# Fitting a nanobody to a GCN5-related N-acetyltransferase

The surface this nanobody covers is an exposed strand edge and the helix beside it, where tryptophans and other nonpolar side chains lie among charged ones. It belongs to a GCN5-related N-acetyltransferase from Gemmatimonadaceae. Every structure and binding outcome here is a prediction, with no measurement behind it.

Target: MHDADDVARLLAAAGARLAADGFRNWIPPYPIERVRRDAAERELWLVREDDVPVATYTLATSPPRPYDPSPWPDPALPAVYLNRLAVDPARQGAGLGAWCLSAIDERAAALGARAVRCDVLCENGALRRFYERRGYVAHGERAHSGWTFTCYERRLR

Starting nanobody: QVQLQESGGGLVQPGGSLRLSCAASGSFLRIIRSGWYRQTPGNQRELVATIFNEVNTNYADSLKGRFTISRENAENTVYLQMNSLKPEDTAIYYCKYFLYTRIYSLELYWGQGTQVTVSS

Predicted structure:
């Protein structure tokens, strides 16, 4: 799929920008074969402006890797799991990440979810503040591949 | 293809009011978030206001209390009510829409702009 190539480029660009800021959890770039698998098995979203890909994110009703133990106050609460929200670094600063979160809320509600859940690298204070300002609440930490992530949840009304 | 058309701009005296509208037309319109931005010559576009789900609004701090964004879903139209206008509000005002175009695909569209001029 040609959309998978665009997603992979966005993820690579976003990962490179994170690394320039000192956060290497998206290095090496997310493999194209994993992007294609997400497109087949999950909801792989692509955002365009003037036909140019500018953002991507992946949604599903189950996490790509189970939480054990669960960090959530109500593990049985129906939830959407958000992964790899990436905004083209060249087009950042205009609030596109927040616009994506609006679309994610709407999609999660359409899927019958009561919450949106995501993981954020614990060291990335700016990204943690981005989610916290938008109603995401921290619910513990988990380790994966040598990195520690803060687990976030936003309850939908 | 989605097209956006701003209207309601023009010349107004300081202290006056204007109401901008931006109508979206096209097939399969499912609007997530809309907003207004403005631009003066030589500067980047700046946020004025956004609206999500008809009630969740956000404004530039300096404009709170004077400007109100609203949305009419039946007409796919977003409005900006501008009160107590000042000369510094002179700018080209652009609407911006964020919407679904097809499954797992979203688009950002900008309007063509409408001029607002506040002069004594």

Numbering runs sequentially along each chain and follows no antibody scheme. All swaps are in the binder, and each step modifies the reference, the best design so far.

## Step 1

Q: In CDR3, R102 lies near the target's like-charged R48, while E107 touches R48 and sits near the target's like-charged D51. Might R102Q+E107D be expected to bind more poorly?

A: Yes, far poorer binding is expected, and the binder cannot be placed reliably. Any relief from repulsion is apparently outweighed, but neither swap can be blamed alone.

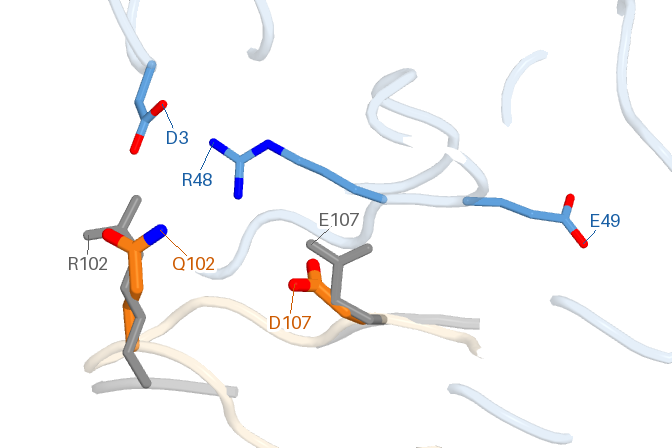
R102Q+E107D is shown with old side chains in gray, new ones in orange, and target D3, R48 and E49 in blue. Here and below, any dashes link polar atoms that lie close in one sampled model; the text goes by what most predictions agree on, which may be fewer bonds.

## Step 2

Q: F52 in CDR2 rests on target S102. Y104 in CDR3 touches target E43 and W45 and pairs with the backbone of L46. True or false: F52Q+Y104M is predicted to bind less tightly than the reference.

A: False; predicted binding is roughly equal, so the reference stays. Glutamine adds a hydrogen bond to target S102, while methionine keeps tyrosine's contacts and reaches target L44. Neither aromatic ring seems essential here.

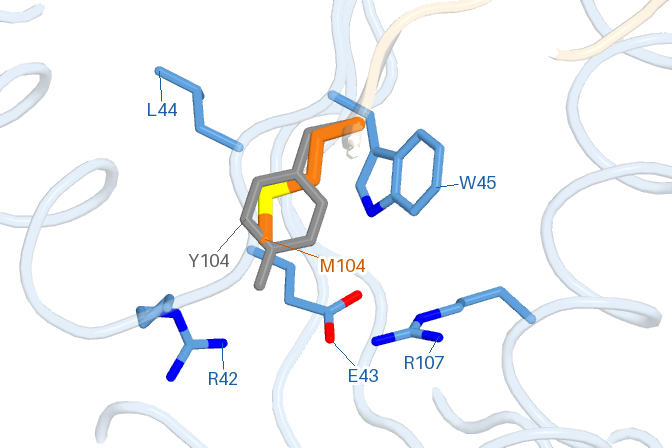
Y104M is shown with target E43, L44 and W45.

## Step 3

Q: Y100 in CDR3 lies against target W45 and E106, hydrogen bonding to the latter. How is Y100F, which removes only the hydroxyl, predicted to fare?

A: It fares far worse in the prediction, with no dependable model of the complex. The missing hydrogen bond is a tempting explanation, but there are no contacts to confirm it.

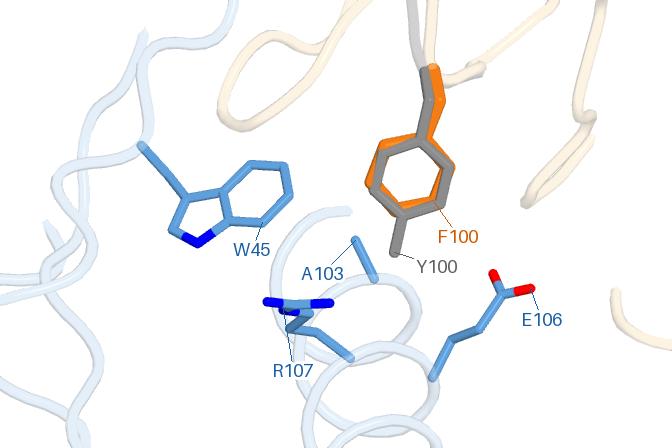
Y100F is shown among target W45, A103, E106 and R107.

## Step 4

Q: Y100L replaces the same tyrosine, beside target W45 and E106, with a smaller aliphatic residue. Might poorer binding be expected?

A: No; it is predicted to bind better and becomes the reference. Leucine keeps contact with target W45, and binder L106 takes over from F98 against target A103. Leucine also lacks a hydroxyl, so the lost hydrogen bond cannot alone explain step 3. A compact side chain may fit here better than a ring with no polar anchor.

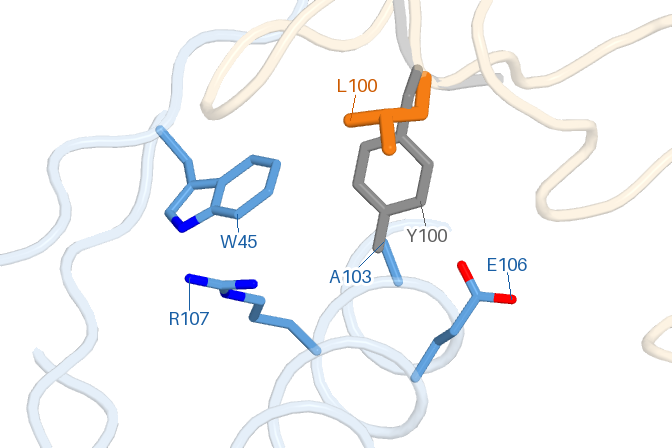
Y100L is shown among target W45, A103, E106 and R107.

## Step 5

Q: S34 in CDR1 grazes target W99, and K96 in CDR3 leans on it. True or false: S34F+K96Y is predicted to bind less tightly.

A: True, far less tightly in the prediction, and no reliable arrangement emerges. The added rings may crowd the space around target W99, though their separate effects are unknown.

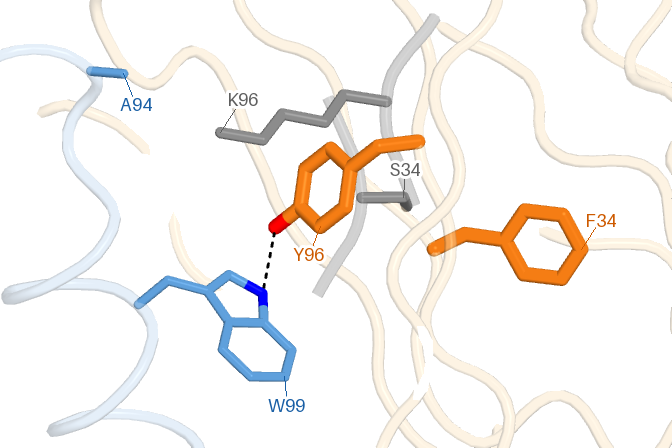
S34F+K96Y is shown near target A94 and W99.

## Step 6

Q: Binder S34 only brushes target W99, as I103 in CDR3 does target W45 and R107. How is S34L+I103D predicted to compare with the reference?

A: It is predicted to fare worse. Leucine gains no firmer hold on W99, and aspartate makes no lasting target contact. Extra bulk or a charge near nonpolar surface could be costly, but the contacts do not settle the cause.

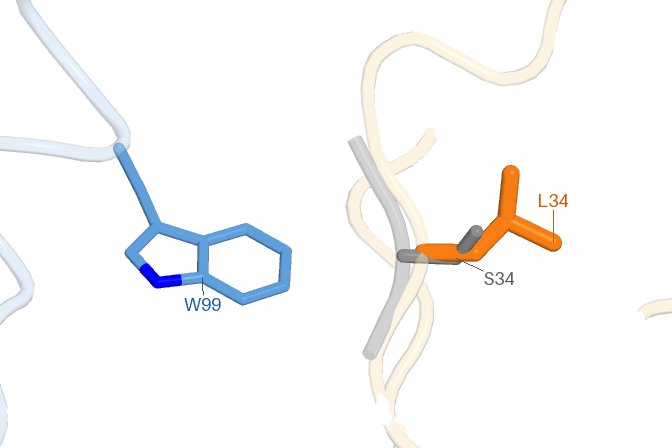
S34L is shown beside target W99.

## Step 7

Q: In CDR3, S105 skims target W45 and L46. Binder L108 touches target V47, E49 and L96 and pairs with the backbone of R48. Might S105L+L108I be expected to bind more poorly?

A: No; better binding is expected, and both swaps join Y100L in the reference. The new leucine lies against target L46 and R48. Isoleucine gives up target L96 but keeps the other contacts. Fuller coverage of the strand plausibly helps, although neither swap is tested alone.

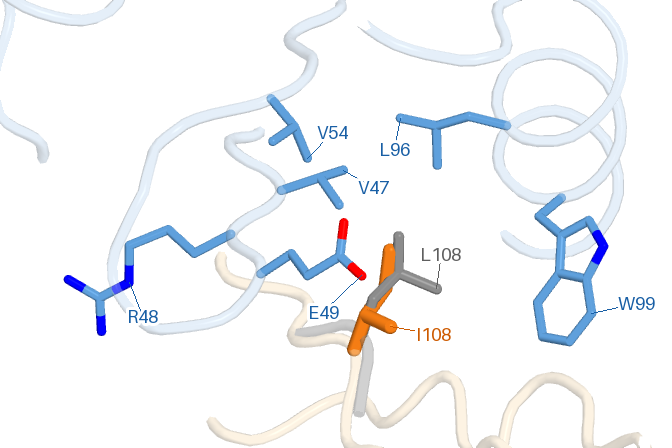
L108I is shown with target V47, R48, E49, L96 and W99.

## Step 8

Q: Binder F52 touches target S102. L106 in CDR3 nestles among target W45, V47, Y57 and A103, with backbone hydrogen bonds to L46 and R48. True or false: F52W+L106I is predicted to bind less tightly.

A: False; computed binding is about equal, and the reference stands. Tryptophan only grazes target E106. Isoleucine keeps the backbone bonds but trades target Y57 and A103 for W99. The binder shifts: its I32 leaves target S102 and A103, its R33 replaces R30 in a salt bridge to target E106, and its R102 pairs with target D3. Gains and losses appear to cancel.

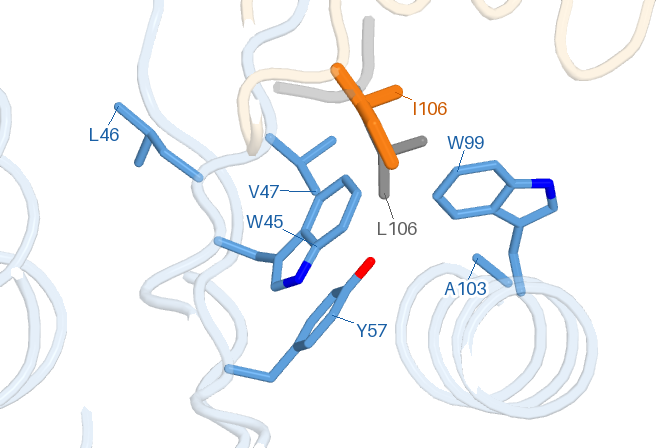
L106I is shown among target W45, V47, Y57, W99 and A103.

## Step 9

Q: Binder L105 rests on target L46 and R48, and binder E107 sits near the like-charged target D51. How is L105D+E107R predicted to fare?

A: About equally, so it is not kept. In the model, aspartate forms a salt bridge with target R48 and arginine with target D51, while binder F98 regains target A103. However, leucine's nonpolar contacts vanish and the new arginine lies against the positive R48. These costs may offset the salt bridges, which often yield little when exposed to water.

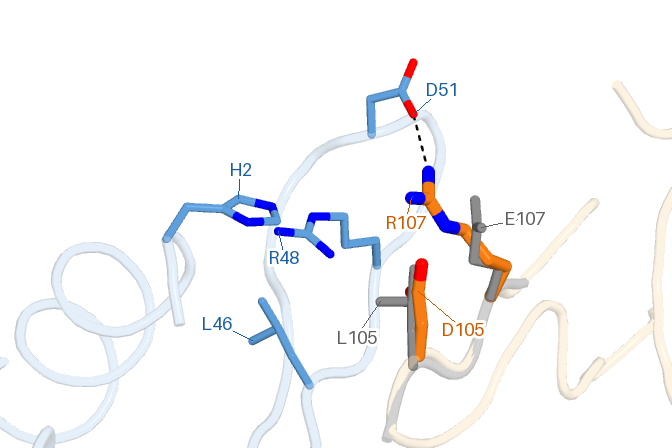
L105D+E107R is shown with target H2, L46, R48 and D51.

## Step 10

Q: R33 in CDR1 lies on target W99 and hydrogen bonds to target S102. Might the charge reversal R33E be expected to weaken binding?

A: No; predicted binding is similar, and the reference is unchanged. Glutamate makes the same contacts, though binder L106 loses target A103. In this setting, a long side chain with a polar tip seems to serve with either charge.

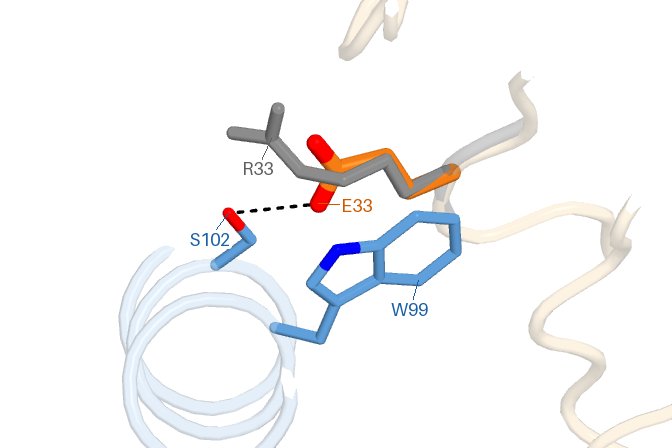
R33E is shown beside target W99 and S102.

## Step 11

Q: L106I now comes alone, replacing the leucine that touches target W45, V47, Y57 and A103. True or false: it is predicted to bind less tightly.

A: False; modelled binding is roughly equal, and leucine stays. As in step 8, isoleucine meets target W45, V47 and W99, and the binder shifts. Its R30 and I32 lose their helix contacts, while its R102 pairs with target D3 and its I108 with the backbone of target D50. Isoleucine's branch near the backbone seems enough to move the binder without net benefit.

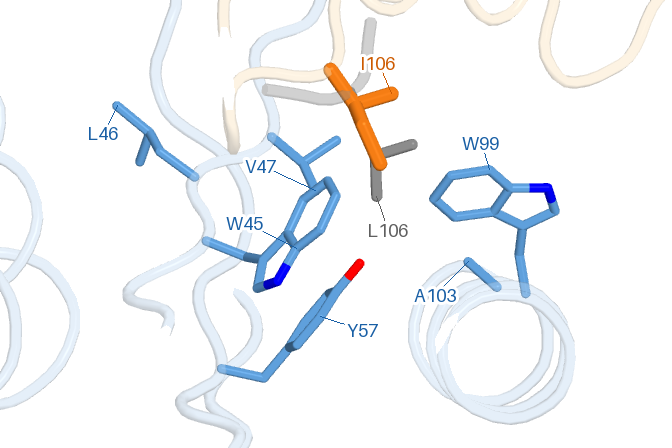
L106I is shown with target W45, V47, Y57, W99 and A103.

## Step 12

Q: F98 in CDR3 spans target V47 on the strand and W99 and C100 on the helix. How is F98I predicted to fare against the reference?

A: It fares worse in the prediction. Isoleucine reaches only W99, and binder R30 and I32 lose their helix contacts. Binder R33, R102 and L106 pick up target E106, D3 and W99, respectively. With these neighbors, the rearrangement apparently cannot make up for the missing ring.

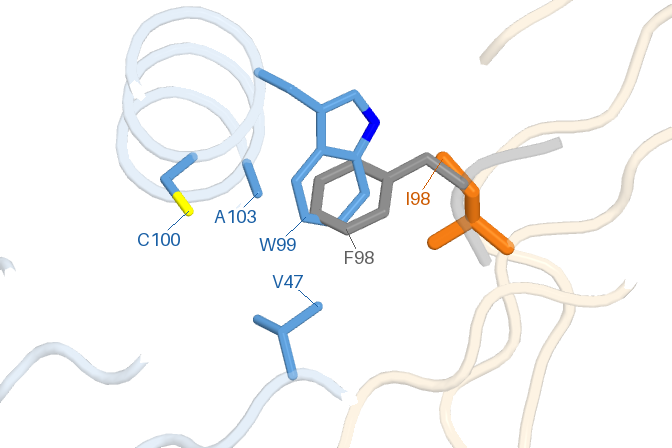
F98I is shown among target V47, W99, C100 and A103.

## Step 13

Q: Binder Y104 contacts target H2, E43 and W45, and binder L106 contacts target W45, V47, Y57 and A103. Both hydrogen bond to the strand's backbone. Might Y104I+L106F be expected to bind more poorly?

A: Yes, much poorer binding is expected, and the model finds no trustworthy placement. Phenylalanine may be too large for leucine's niche and disturb the strand pairing, but Y104I could also contribute.

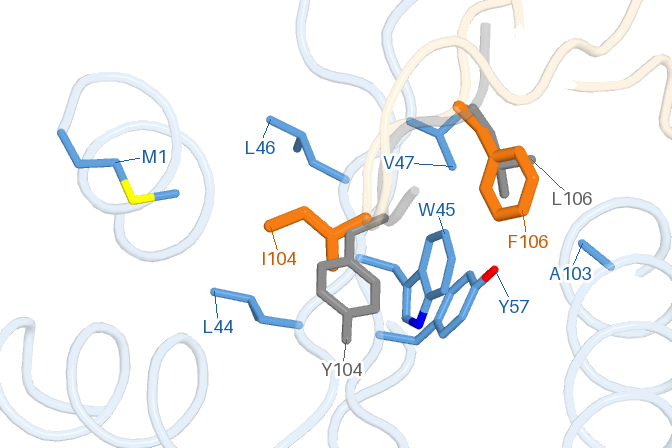
Y104I+L106F is shown with target L44, W45, L46, V47, Y57 and A103.

## Step 14

Q: Binder F98 touches target V47, W99 and C100. Binder I108 touches target V47 and E49 and bonds to the backbone of R48. True or false: F98R+I108P is predicted to bind less tightly.

A: True, predicted binding is far weaker, and the binder's position is uncertain. Arginine would bring charge into a nonpolar site, and proline lacks the backbone NH used in strand pairing. Either could be responsible.

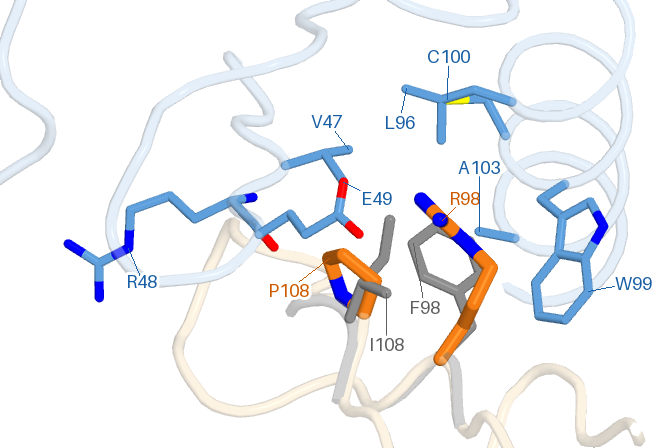
F98R+I108P is laid onto the earlier design's pose, near target V47, R48, E49, W99 and C100.

## Step 15

Q: F52N puts a small polar residue in place of the CDR2 ring that meets target S102. Briefly, how is it predicted to fare?

A: About equally, leaving the reference as it is. The new asparagine has no persistent target contact in the model, but its neighbor N53 gains a hydrogen bond to target E106. That may compensate, or the ring may contribute little.

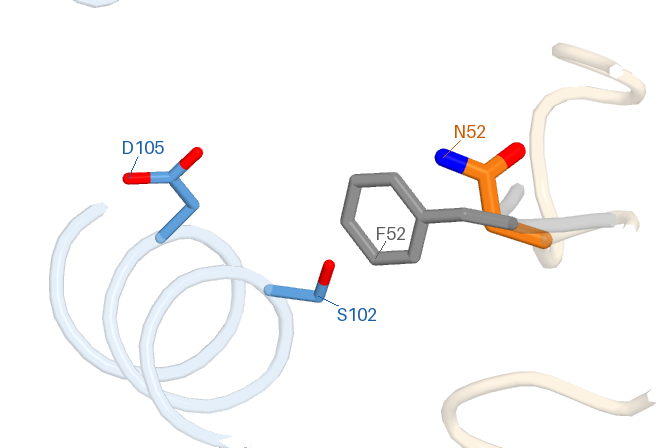
F52N is shown near target S102 and D105.

## Step 16

Q: In the reference's CDR3, R102 has no stable target contact and I103 touches target W45. Might R102E+I103T be expected to bind more poorly?

A: No; similar binding is expected, and neither swap is kept. Neither new residue holds on to the target, which suggests that this part of the loop is peripheral.

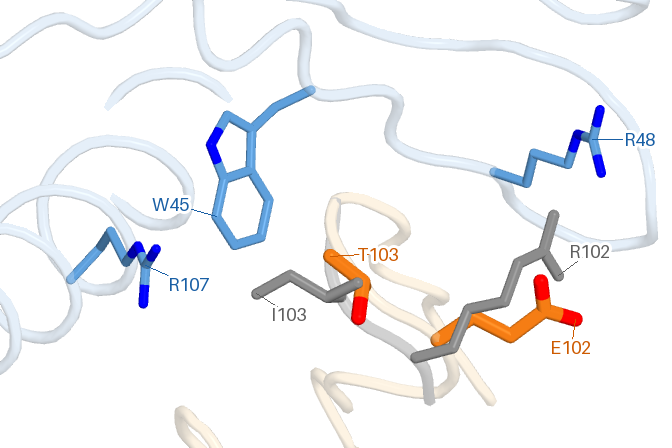
R102E+I103T is shown with target W45, R48 and R107.

## Step 17

Q: R33E+F98I combines the swaps of steps 10 and 12. Binder R33 contacts target W99 and S102, and binder F98 contacts target V47, W99 and C100. True or false: the pair is predicted to bind less tightly.

A: False; it is predicted to bind more tightly and becomes the reference. Glutamate now hydrogen bonds to target W99, and isoleucine rests against that ring. Binder I32 leaves target S102 and A103 for W99, binder F52 gains W99 as T50 loses it, and binder N53 meets target E106.

On the same reference, R33E alone is neutral and F98I alone is unfavorable, so the gain belongs to the combination. The smaller residue at 98 may let the loops settle around the tryptophan, where glutamate can accept a hydrogen bond from the ring NH and arginine cannot.

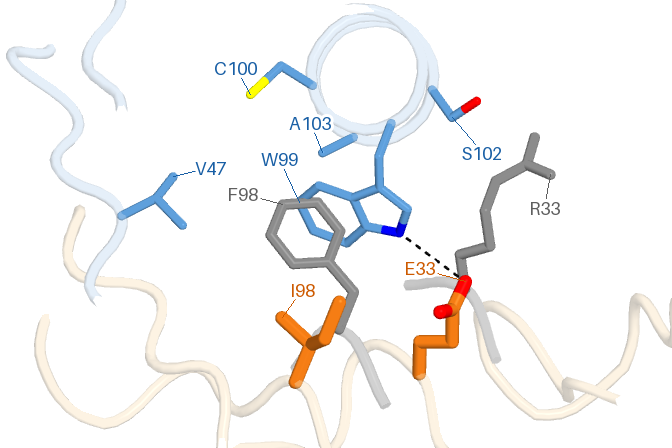
R33E+F98I is shown among target V47, W99, C100, S102 and A103.

## The final design

The best design overall carries R33E+F98I+Y100L+S105L+L108I. It is predicted to bind far better than the starting nanobody, and its interface is modelled with confidence.

Final nanobody: QVQLQESGGGLVQPGGSLRLSCAASGSFLRIIESGWYRQTPGNQRELVATIFNEVNTNYADSLKGRFTISRENAENTVYLQMNSLKPEDTAIYYCKYILLTRIYLLEIYWGQGTQVTVSS

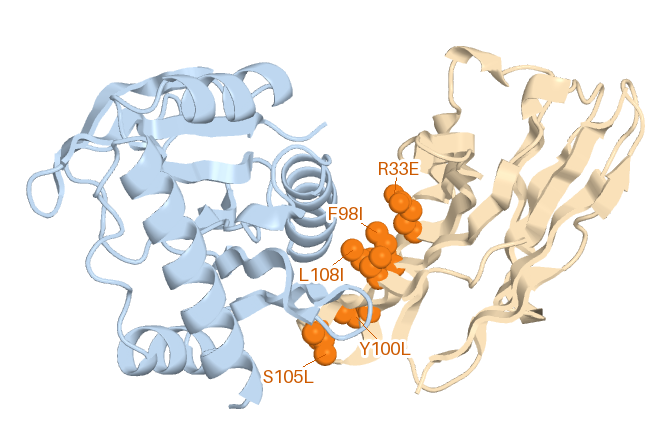
The whole final complex shows the target in pale blue, the binder in pale orange, and side chains that differ from the start as orange spheres.

## What this target wants from a binder

The predictions favor a CDR3 that runs along the target's strand edge, with binder positions 104, 106 and 108 hydrogen bonding to the backbone of target L46, R48 and D50. Medium-sized aliphatic side chains suit this surface: leucine at binder 100 against target W45, leucine or isoleucine at binder 106 over target W45 and V47, and binder L105 together with I108.

On the helix, they favor surrounding target W99, with glutamate at binder 33 and isoleucine at 98 introduced together and supported by I32 and F52. At the margins, the final model keeps binder R30 paired with target E106 and binder W110 with target E49. Binder position 52 tolerates varied side chains in the designs tried, and added salt bridges to target R48 and D51 bring no net predicted gain.

The predictions disfavor phenylalanine at binder 100 and F98I without its partner. Paired swaps, where blame is less certain, warn against large rings at binder 34 and 96, a ring at 106 with isoleucine at 104, and arginine at 98 with proline at 108, as well as R102Q+E107D and S34L+I103D.